The target was a VapC family toxin from a type II toxin-antitoxin system of Chitinophaga, possibly just one domain of it: MKRYLLDTGILVHYARQSDLYKEIEAQEKLTAADCIPMISVVTYGEILSFAQQKNWVTKRKQEIQKLINRIIIIDINSSDSNLLDAYSTIDAYSKGKLPGHPLGKSSITMGKNDIWIAATALVAKAKLLTVDNDFDHLNEKYIKVIKFQQK

The starting design was a helical minibinder of 71 residues: MTASIRAAHRRRQRQLAGVRRKLGDTPDTRVVRRKLRRFTSPEIQALSPAAQFDVLVEIFALLRRLLIEAD

The predicted pose of the binder on its target:
């Protein structure tokens, strides 16, 4: 089973069935039966906010809800010590302040939701699909990042 | 069982209910129902939360095939 964690950008492209959606599907086959798509609850919050900001019509809201109903949503909970440990490790590493694990470049302050998304991909053993450069320093270190170029 | 695992288990149960409304009571839906009932067994509850999550991912894989069929 192939586990993929999706960010908000990827979800929007899938809901719209954009040209980028076609490229992702050709390469990764996220709709295949052996694929397990996942999102963090923070991504769910972001897509709900985006739908309000764009004033999506009922049909588009229904399409994104159908997509989300076929996706595992991963909560954030204080009892999840592995997730909290992943969060703290990724953030400290990105800032160049993780003892024994130098970043090797200028400090990176990640967006808070991006830290949660990366931490979730790590503990869920999922490849992170994104259109975003903000995860590049984590690739092949803590997580596997599969990045697509927005056009 | 942690709150996150409890919530994930409830989500799988709701998904199965939806599938059963559209496809009826089939051998495949009965397999999923049995697996969801066994999730609260002593054997599964003795697993770590990470291992319990992996069990729910396996159940979701079966449900996902049925969710696609129901559409």
């Amino acid at each position: 089973m192939k586990r993929y964690l999706l960010d908000t950008g990827i979800l929007v492209h899938y809901a719209r069935q954009s040209d980028l959606y076609k490229e992702i599907e050709a390469q990764e086959k996220l709709t295949a039966a052996d694929c397990i798509p996942m999102i963090s609850v923070v991504t769910y919050g972001e897509i709900l906010s985006f739908a309000q900001q764009k004033n999506w019509v009922t049909k588009r809201k229904q399409e994104i809800q159908k997509l989300i109903n076929r996706i595992i949503i991963i909560d954030i909970n204080s009892s999840d010590s592995n997730l909290l440990d992943a969060y703290s490790t990724i953030d400290a590493y990105s800032k160049g302040k993780l003892p024994g694990h130098p970043l090797g470049k200028s400090s990176i302050t990640m967006g808070k939701n991006d830290i949660w998304i990366a931490a979730t991909a790590l503990v869920a053993k999922a490849k992170l699909l994104t259109v975003d450069n903000d995860f590049d320093h984590l690739n092949e270190k803590y997580i596997k990042v599969i990045k697509f170029q927005q056009k | 069982m942690t709150a996150s695992i409890r919530a994930a288990h409830r989500r799988r149960q709701r998904q199965l209910a939806g599938v059963r409304r559209k496809l009826g009571d089939t051998p495949d839906t009965r397999v999923v129902r049995r697996k969801l009932r066994r999730f609260t067994s002593p054997e599964i509850q003795a697993l770590s939360p990470a291992a319990q999550f992996d069990v729910l991912v396996e159940i979701f894989a079966l449900l996902r095939r049925l969710l696609i069929e129901a559409d």

The site centered on the target's strand residues Ile36, Met38 and Ile72 to Ile74, a hydrophobic patch bordered by Arg3, Arg70 and two loops, Leu30 to Ala33 and Asp75 to Asp80. The binder laid its fourth helix across the patch, while its first helix ran beside the target's Asn69, Ile73 and Asp75. All changes were made in the binder. The structures and shifts in binding described here were predicted, never measured.

The first mutant changed alanine 3 to proline and arginine 10 to glycine, both in the first helix. Ala3 had grazed the target's Asn77 and Ser79, and Arg10 had no lasting contact. With this pair, the modelled complex seemed more tightly bound, and it became the best design so far. Pro3 rested against the target's Asn77, while Gly10 stayed out of contact. Proline suits the start of a helix, and its ring may have given the target's loop a firmer surface, though neither change was tested alone.

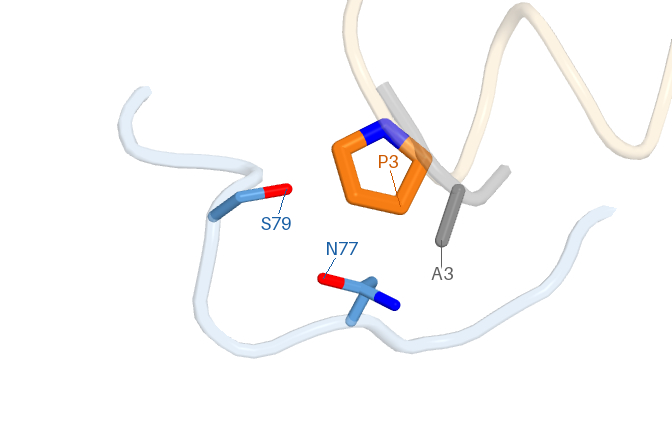
Alanine 3 to proline beside the target's Asn77 and Ser79, with the old side chain in gray, the new in orange and target residues in blue. In every panel, a dashed line is a polar contact in that particular model; the discussion ignores those that don't recur across predictions.

Next came glutamine 15 to tyrosine and arginine 64 to glutamate. Gln15, in the first helix, had hydrogen-bonded to the backbone of the target's Asn69. Arg64, in the fourth, had bonded to the target's backbone at Leu30, Ala32 and Cys35 and leaned on Pro37. What the pair did, basically, was sharply reduce predicted binding, and it was dropped. No reliable pose emerged. Glutamate cannot donate hydrogen bonds to backbone carbonyls as arginine does, which was a likely cause, although the bulky tyrosine may have contributed.

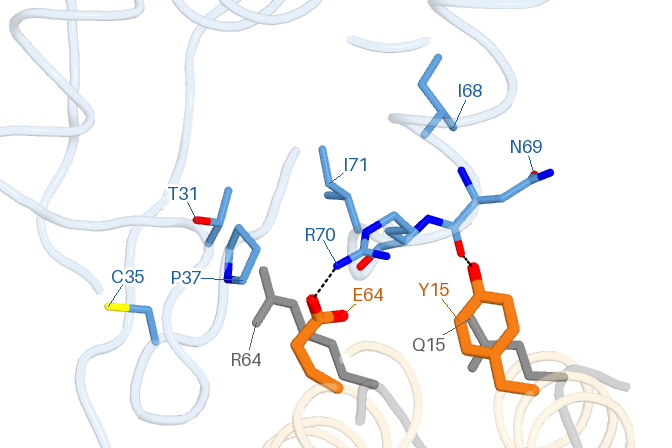
Arginine 64 to glutamate and glutamine 15 to tyrosine, with target residues including Cys35, Pro37 and Asn69.

Proline 3 to serine was paired with phenylalanine 53 to tryptophan. Pro3 had touched the target's Asn77, and Phe53, in the fourth helix, had nestled among the target's Met38, Ile74 and Ala124. The predicted binding outcome, against the best design so far, was a large loss. The binder could not be placed with confidence. Tryptophan may have been too big for that spot, but its effect could not be separated from the serine's.

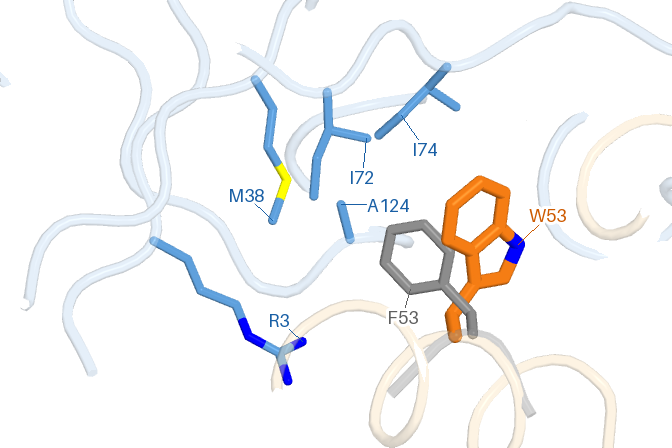
Phenylalanine 53 to tryptophan, near the target's Met38, Ile74 and Ala124.

Arginine 65 to glutamine altered a fourth-helix residue that lay against the target's Ala33. With this change, the modelled complex seemed about as tightly bound, so arginine stayed. Gln65 still met that alanine, although the binder's Ala61 lost its contact with the target's Met1. Packing against a methyl group probably needed only the side chain's carbon stem, which both residues have.

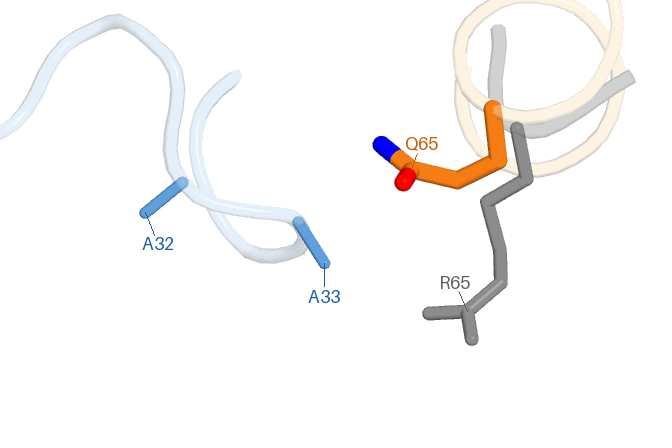
Arginine 65 to glutamine, beside the target's Ala32 and Ala33.

Arginine 20 to glutamate reversed a charge in the first helix, at a position with no consistent target contact. This essentially left predicted binding as it was, and it was not kept. Glu20 found no partner either, and presumably lay too far away for its charge to matter.

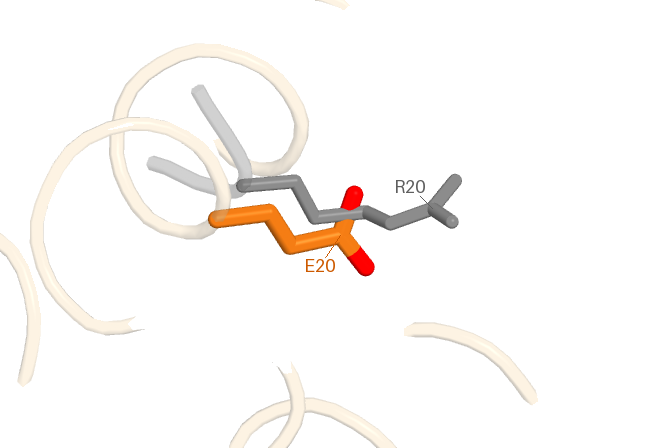
Arginine 20 to glutamate, with no target residue near enough to draw.

Valine 57 to alanine shortened a fourth-helix side chain that had sat against the target's Arg3, Ile36 and Met38. The computed result for binding was a large loss, and valine stayed. There was no trustworthy pose to inspect, but removing two methyl groups probably left a gap in the middle of the hydrophobic interface.

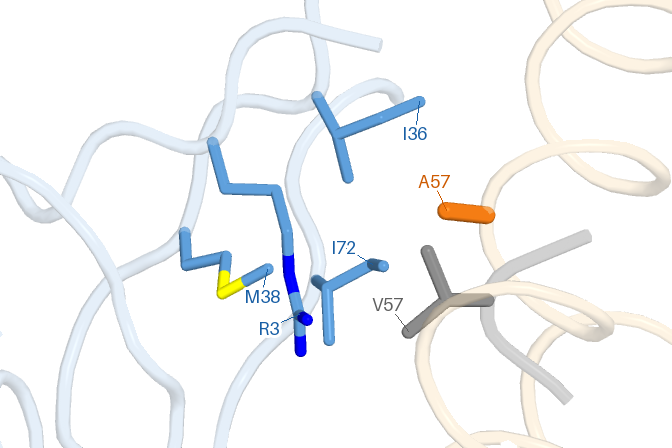
Valine 57 to alanine, with the target's Arg3, Ile36, Met38 and Ile72.

Phenylalanine 53 to histidine exchanged the ring that contacted the target's Met38, Ile74 and Ala124. With histidine, the complex was predicted to be far more loosely bound, and the change was discarded. Its pose was uncertain. Since nothing else had changed, an aromatic ring alone was apparently not enough: histidine is smaller and more polar, and these nonpolar neighbors probably offered little in return for burying its nitrogens.

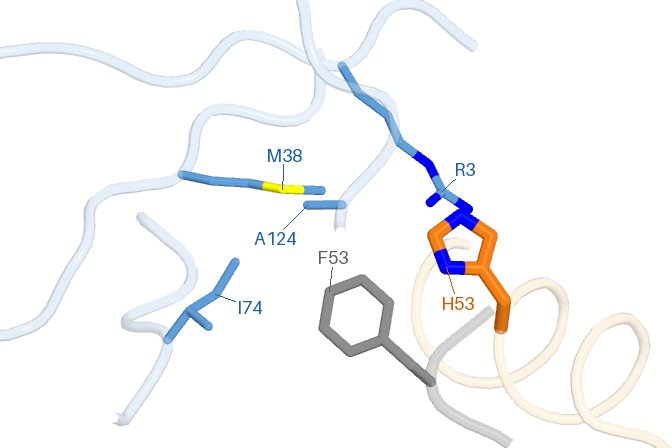
Phenylalanine 53 to histidine, laid onto the earlier design's pose, with the target's Met38, Ile74 and Ala124.

Another mutant combined arginine 11 to leucine, phenylalanine 53 to tyrosine and arginine 64 to histidine. Arg11, in the first helix, had formed a salt bridge with the target's Asp75, Phe53 had covered the target's Met38 and Ile74, and Arg64 had held the backbone around the target's Ala32. Together they cut predicted binding drastically, and none was kept. No dependable pose was found. The missing charge at 11, a buried hydroxyl at 53 or the shorter reach at 64 could each have been responsible.

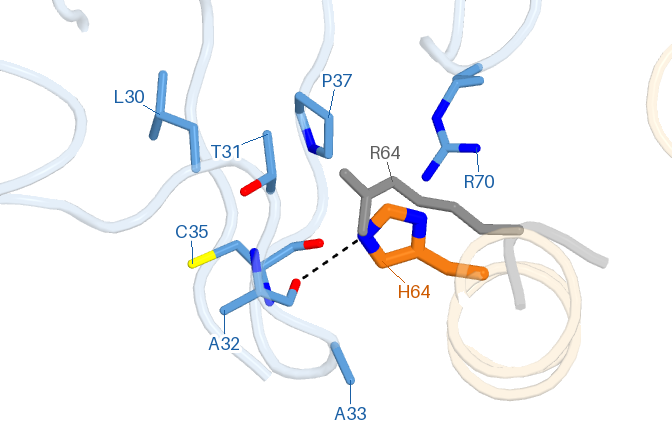
Arginine 64 to histidine, with target residues including Leu30, Ala32, Cys35 and Pro37.

Valine 57 to tyrosine, alanine 61 to methionine and isoleucine 68 to tryptophan all fell along the fourth helix. Val57 had touched the target's Arg3, Ile36 and Met38, Ala61 had touched the target's Met1, and Ile68 had no regular partner. Relative to the best design so far, the expected outcome was a heavy loss of binding. The placement was unresolved, but three larger side chains may have propped the helix away from the target's strands.

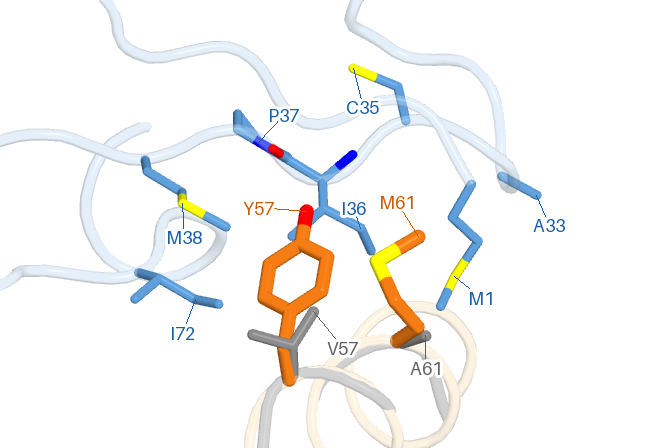
Valine 57 to tyrosine and alanine 61 to methionine, laid onto the earlier design's pose, near the target's Met1, Ile36 and Met38.

Arginine 11 to glycine came with phenylalanine 60 to glutamate. Arg11 had paired with the target's Asp75, and Phe60, in the fourth helix, had lain on the target's Ile36, Arg70, Ile71 and Ile72. With both changes, the modelled complex seemed much more loosely bound, and they were set aside. No convincing pose remained. A carboxylate among isoleucines would be costly, and glycine both removed a charge and may have loosened the first helix.

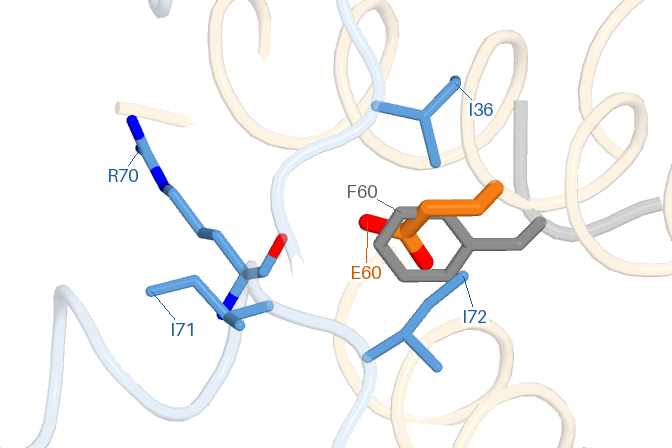
Phenylalanine 60 to glutamate, with the target's Ile36, Arg70, Ile71 and Ile72.

Leucine 67 to isoleucine altered a residue near the end of the fourth helix that only brushed the target's Asn69 and Arg70. What this did was boost predicted binding, and the mutant became the best design so far. Ile67 brushed the same residues just as lightly, so the contacts did not explain the gain.

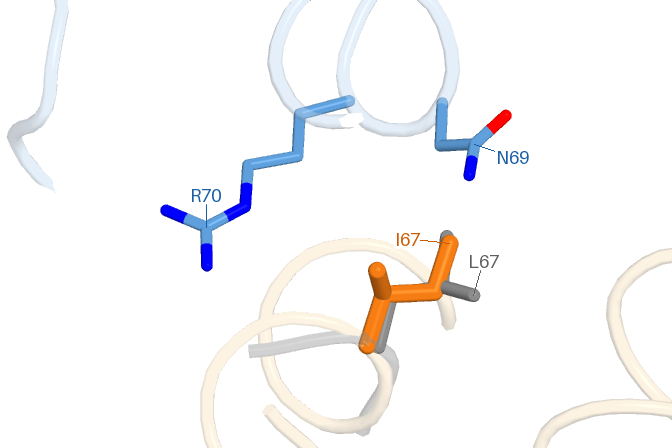
Leucine 67 to isoleucine, beside the target's Asn69 and Arg70.

On that background came arginine 11 to asparagine and phenylalanine 53 to glutamate. Arg11 now rested on the target's Ile73, while Phe53 still met the target's Met38, Ile74 and Ala124. The computed binding outcome was a severe loss, and neither change survived. The pose could not be trusted. As with histidine, a polar group at 53 probably suited the patch poorly, though the asparagine may have shared the blame.

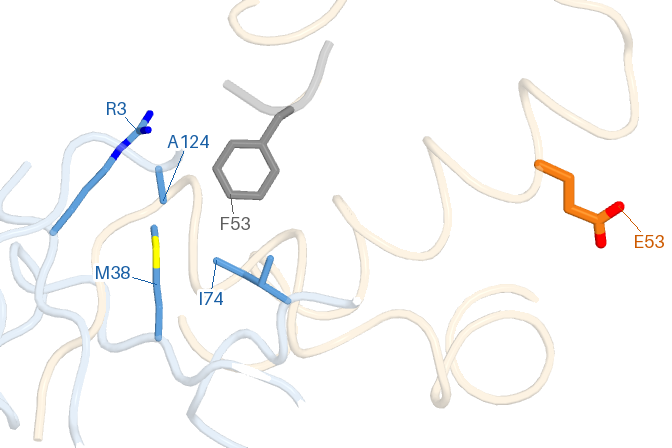
Phenylalanine 53 to glutamate, laid onto the earlier design's pose, near the target's Met38, Ile74 and Ala124.

The next mutant changed alanine 8 to leucine and arginine 12 to glutamine in the first helix, and alanine 51 to glutamate in the fourth. Arg12 had skimmed the target's Ile72, and neither alanine had a stable contact. With all three, the modelled complex seemed more tightly bound, making this the best design so far. Leu8 packed against the target's Ile72, while Gln12 and Glu51 had no persistent partners. The binder's Arg11 gained hydrogen bonds to the target's backbone at Ile68 and Ile71, and its Gln15 gained one to the target's Asn69, though its Phe60 left the target's Ile36. Leucine plausibly extended the hydrophobic contact and settled the first helix, but the credit belonged to the three changes together.

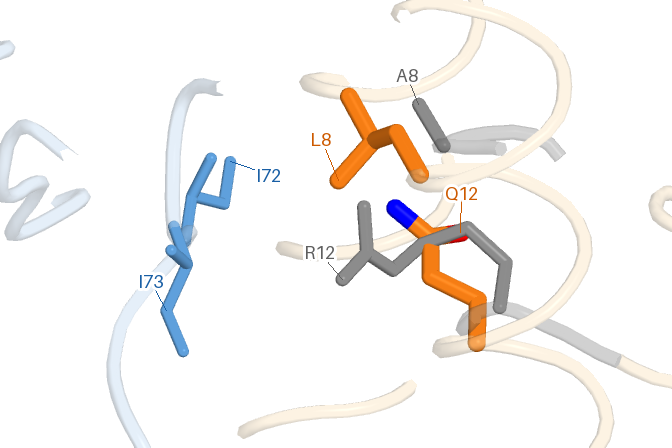
Alanine 8 to leucine and arginine 12 to glutamine, with the target's Ile72 and Ile73.

Proline 3 to alanine, valine 57 to leucine and arginine 64 to glutamine followed. Pro3 had touched the target's Asn77, and Val57 the target's Arg3, Ile36, Met38 and Ile72. Arg64 by now bonded to the target's backbone at Arg70 as well as Leu30, Ala32 and Cys35. The combination greatly reduced predicted binding and was dropped. Ala3 only grazed the target, Leu57 kept valine's partners except Ile72, and Gln64 retained just a slight touch on the target's Arg70. The binder's Met1 picked up the target's Asp80, while its Ser4 switched from that aspartate to the backbone of the target's Asp75. Losing the arginine's hydrogen bonds seemed the likeliest cause, though it was not isolated here.

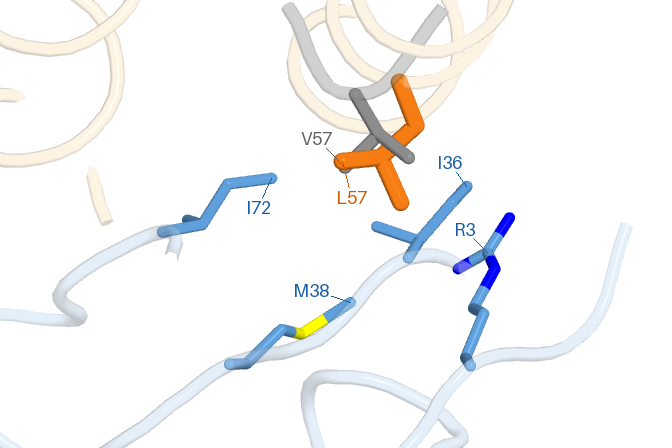
Valine 57 to leucine, with the target's Arg3, Ile36, Met38 and Ile72.

Arginine 64 to proline, made alone, replaced the residue that formed those backbone bonds and leaned on the target's Pro37 and Arg70. Against the best design so far, the predicted binding outcome was a large loss. Pro64 scarcely reached the target's Arg70. The binder's Ile67 settled onto that arginine, but its Asp71 lost a salt bridge to it, its Gln15 lost a bond to the target's Asn69, and its Ala61 left the target's Met1. Proline may have distorted the helix, and like every other replacement at 64, it lacked arginine's long reach and multiple hydrogen-bond donors.

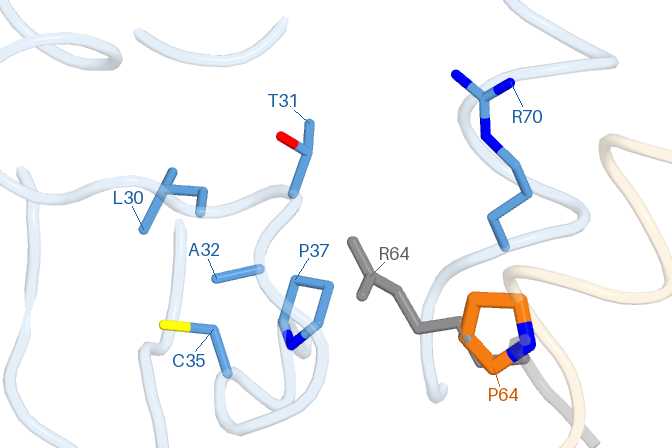
Arginine 64 to proline, with target residues including Leu30, Ala32, Cys35 and Arg70.

Phenylalanine 60 to leucine was combined with aspartate 71 to tyrosine. Phe60 had covered the target's Arg70, Ile71 and Ile72, while Asp71, at the binder's tail, had touched the target's Lys66 and formed a salt bridge with its Arg70. With these changes, the modelled complex seemed far more loosely bound, and both were discarded. Leu60 reached only the target's Ile72, and Tyr71 hardly met the target's Arg70. The binder's Ile67 gained packing on that arginine, but its Ser4 and Gln15 lost hydrogen bonds and its Val57 left the target's Met38. Reduced hydrophobic coverage and the missing salt bridge could both have mattered.

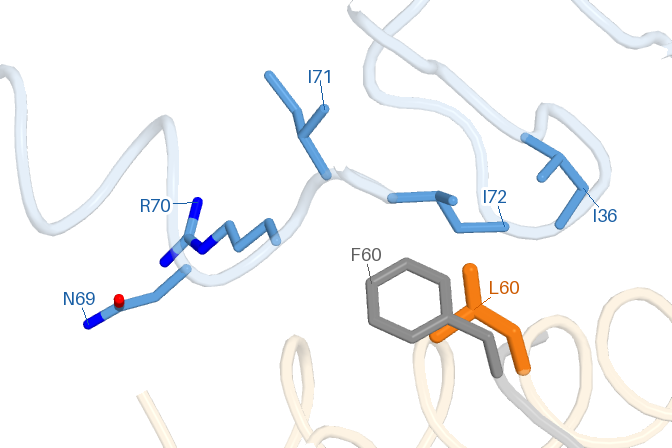
Phenylalanine 60 to leucine, with target residues including Arg70, Ile71 and Ile72.

The best design overall carried Pro3, Leu8, Gly10, Gln12, Glu51 and Ile67, and was predicted to bind far better than the start, with a confidently modelled interface: MTPSIRALHGRQQRQLAGVRRKLGDTPDTRVVRRKLRRFTSPEIQALSPAEQFDVLVEIFALLRRLIIEAD

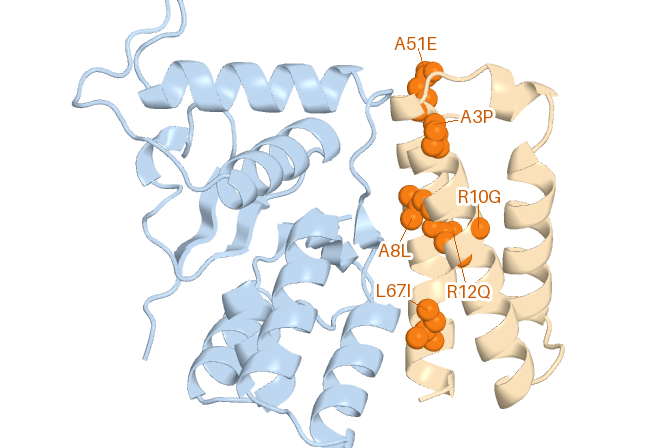
The final complex, with the target in pale blue, the binder in pale orange and side chains that differ from the start as orange spheres.

For this target, the predictions favored a fourth helix with closely fitted nonpolar side chains: Phe53 on the target's Met38, Ile74 and Ala124, a compact Val57 on its Ile36 and Met38, and Phe60 along its Arg70 to Ile72. They also favored a long hydrogen-bond donor, Arg64, reaching the target's backbone. Single changes supported positions 53, 57 and 64, whereas the case for 60 rested on combinations. The binder's Asp54 and Asp71 paired with the target's Arg3 and Arg70, though neither was tested alone. In the first helix, the favored design had proline at 3, a hydrophobic leucine at 8, and Arg11 and Gln15 bonding to the target's backbone. Binder positions 20 and 65 tolerated the changes tried. The predictions argued against polar residues at 53, shrinking 57 or replacing Arg64 and, less directly, against crowding the fourth helix with larger side chains or giving up the ring at 60.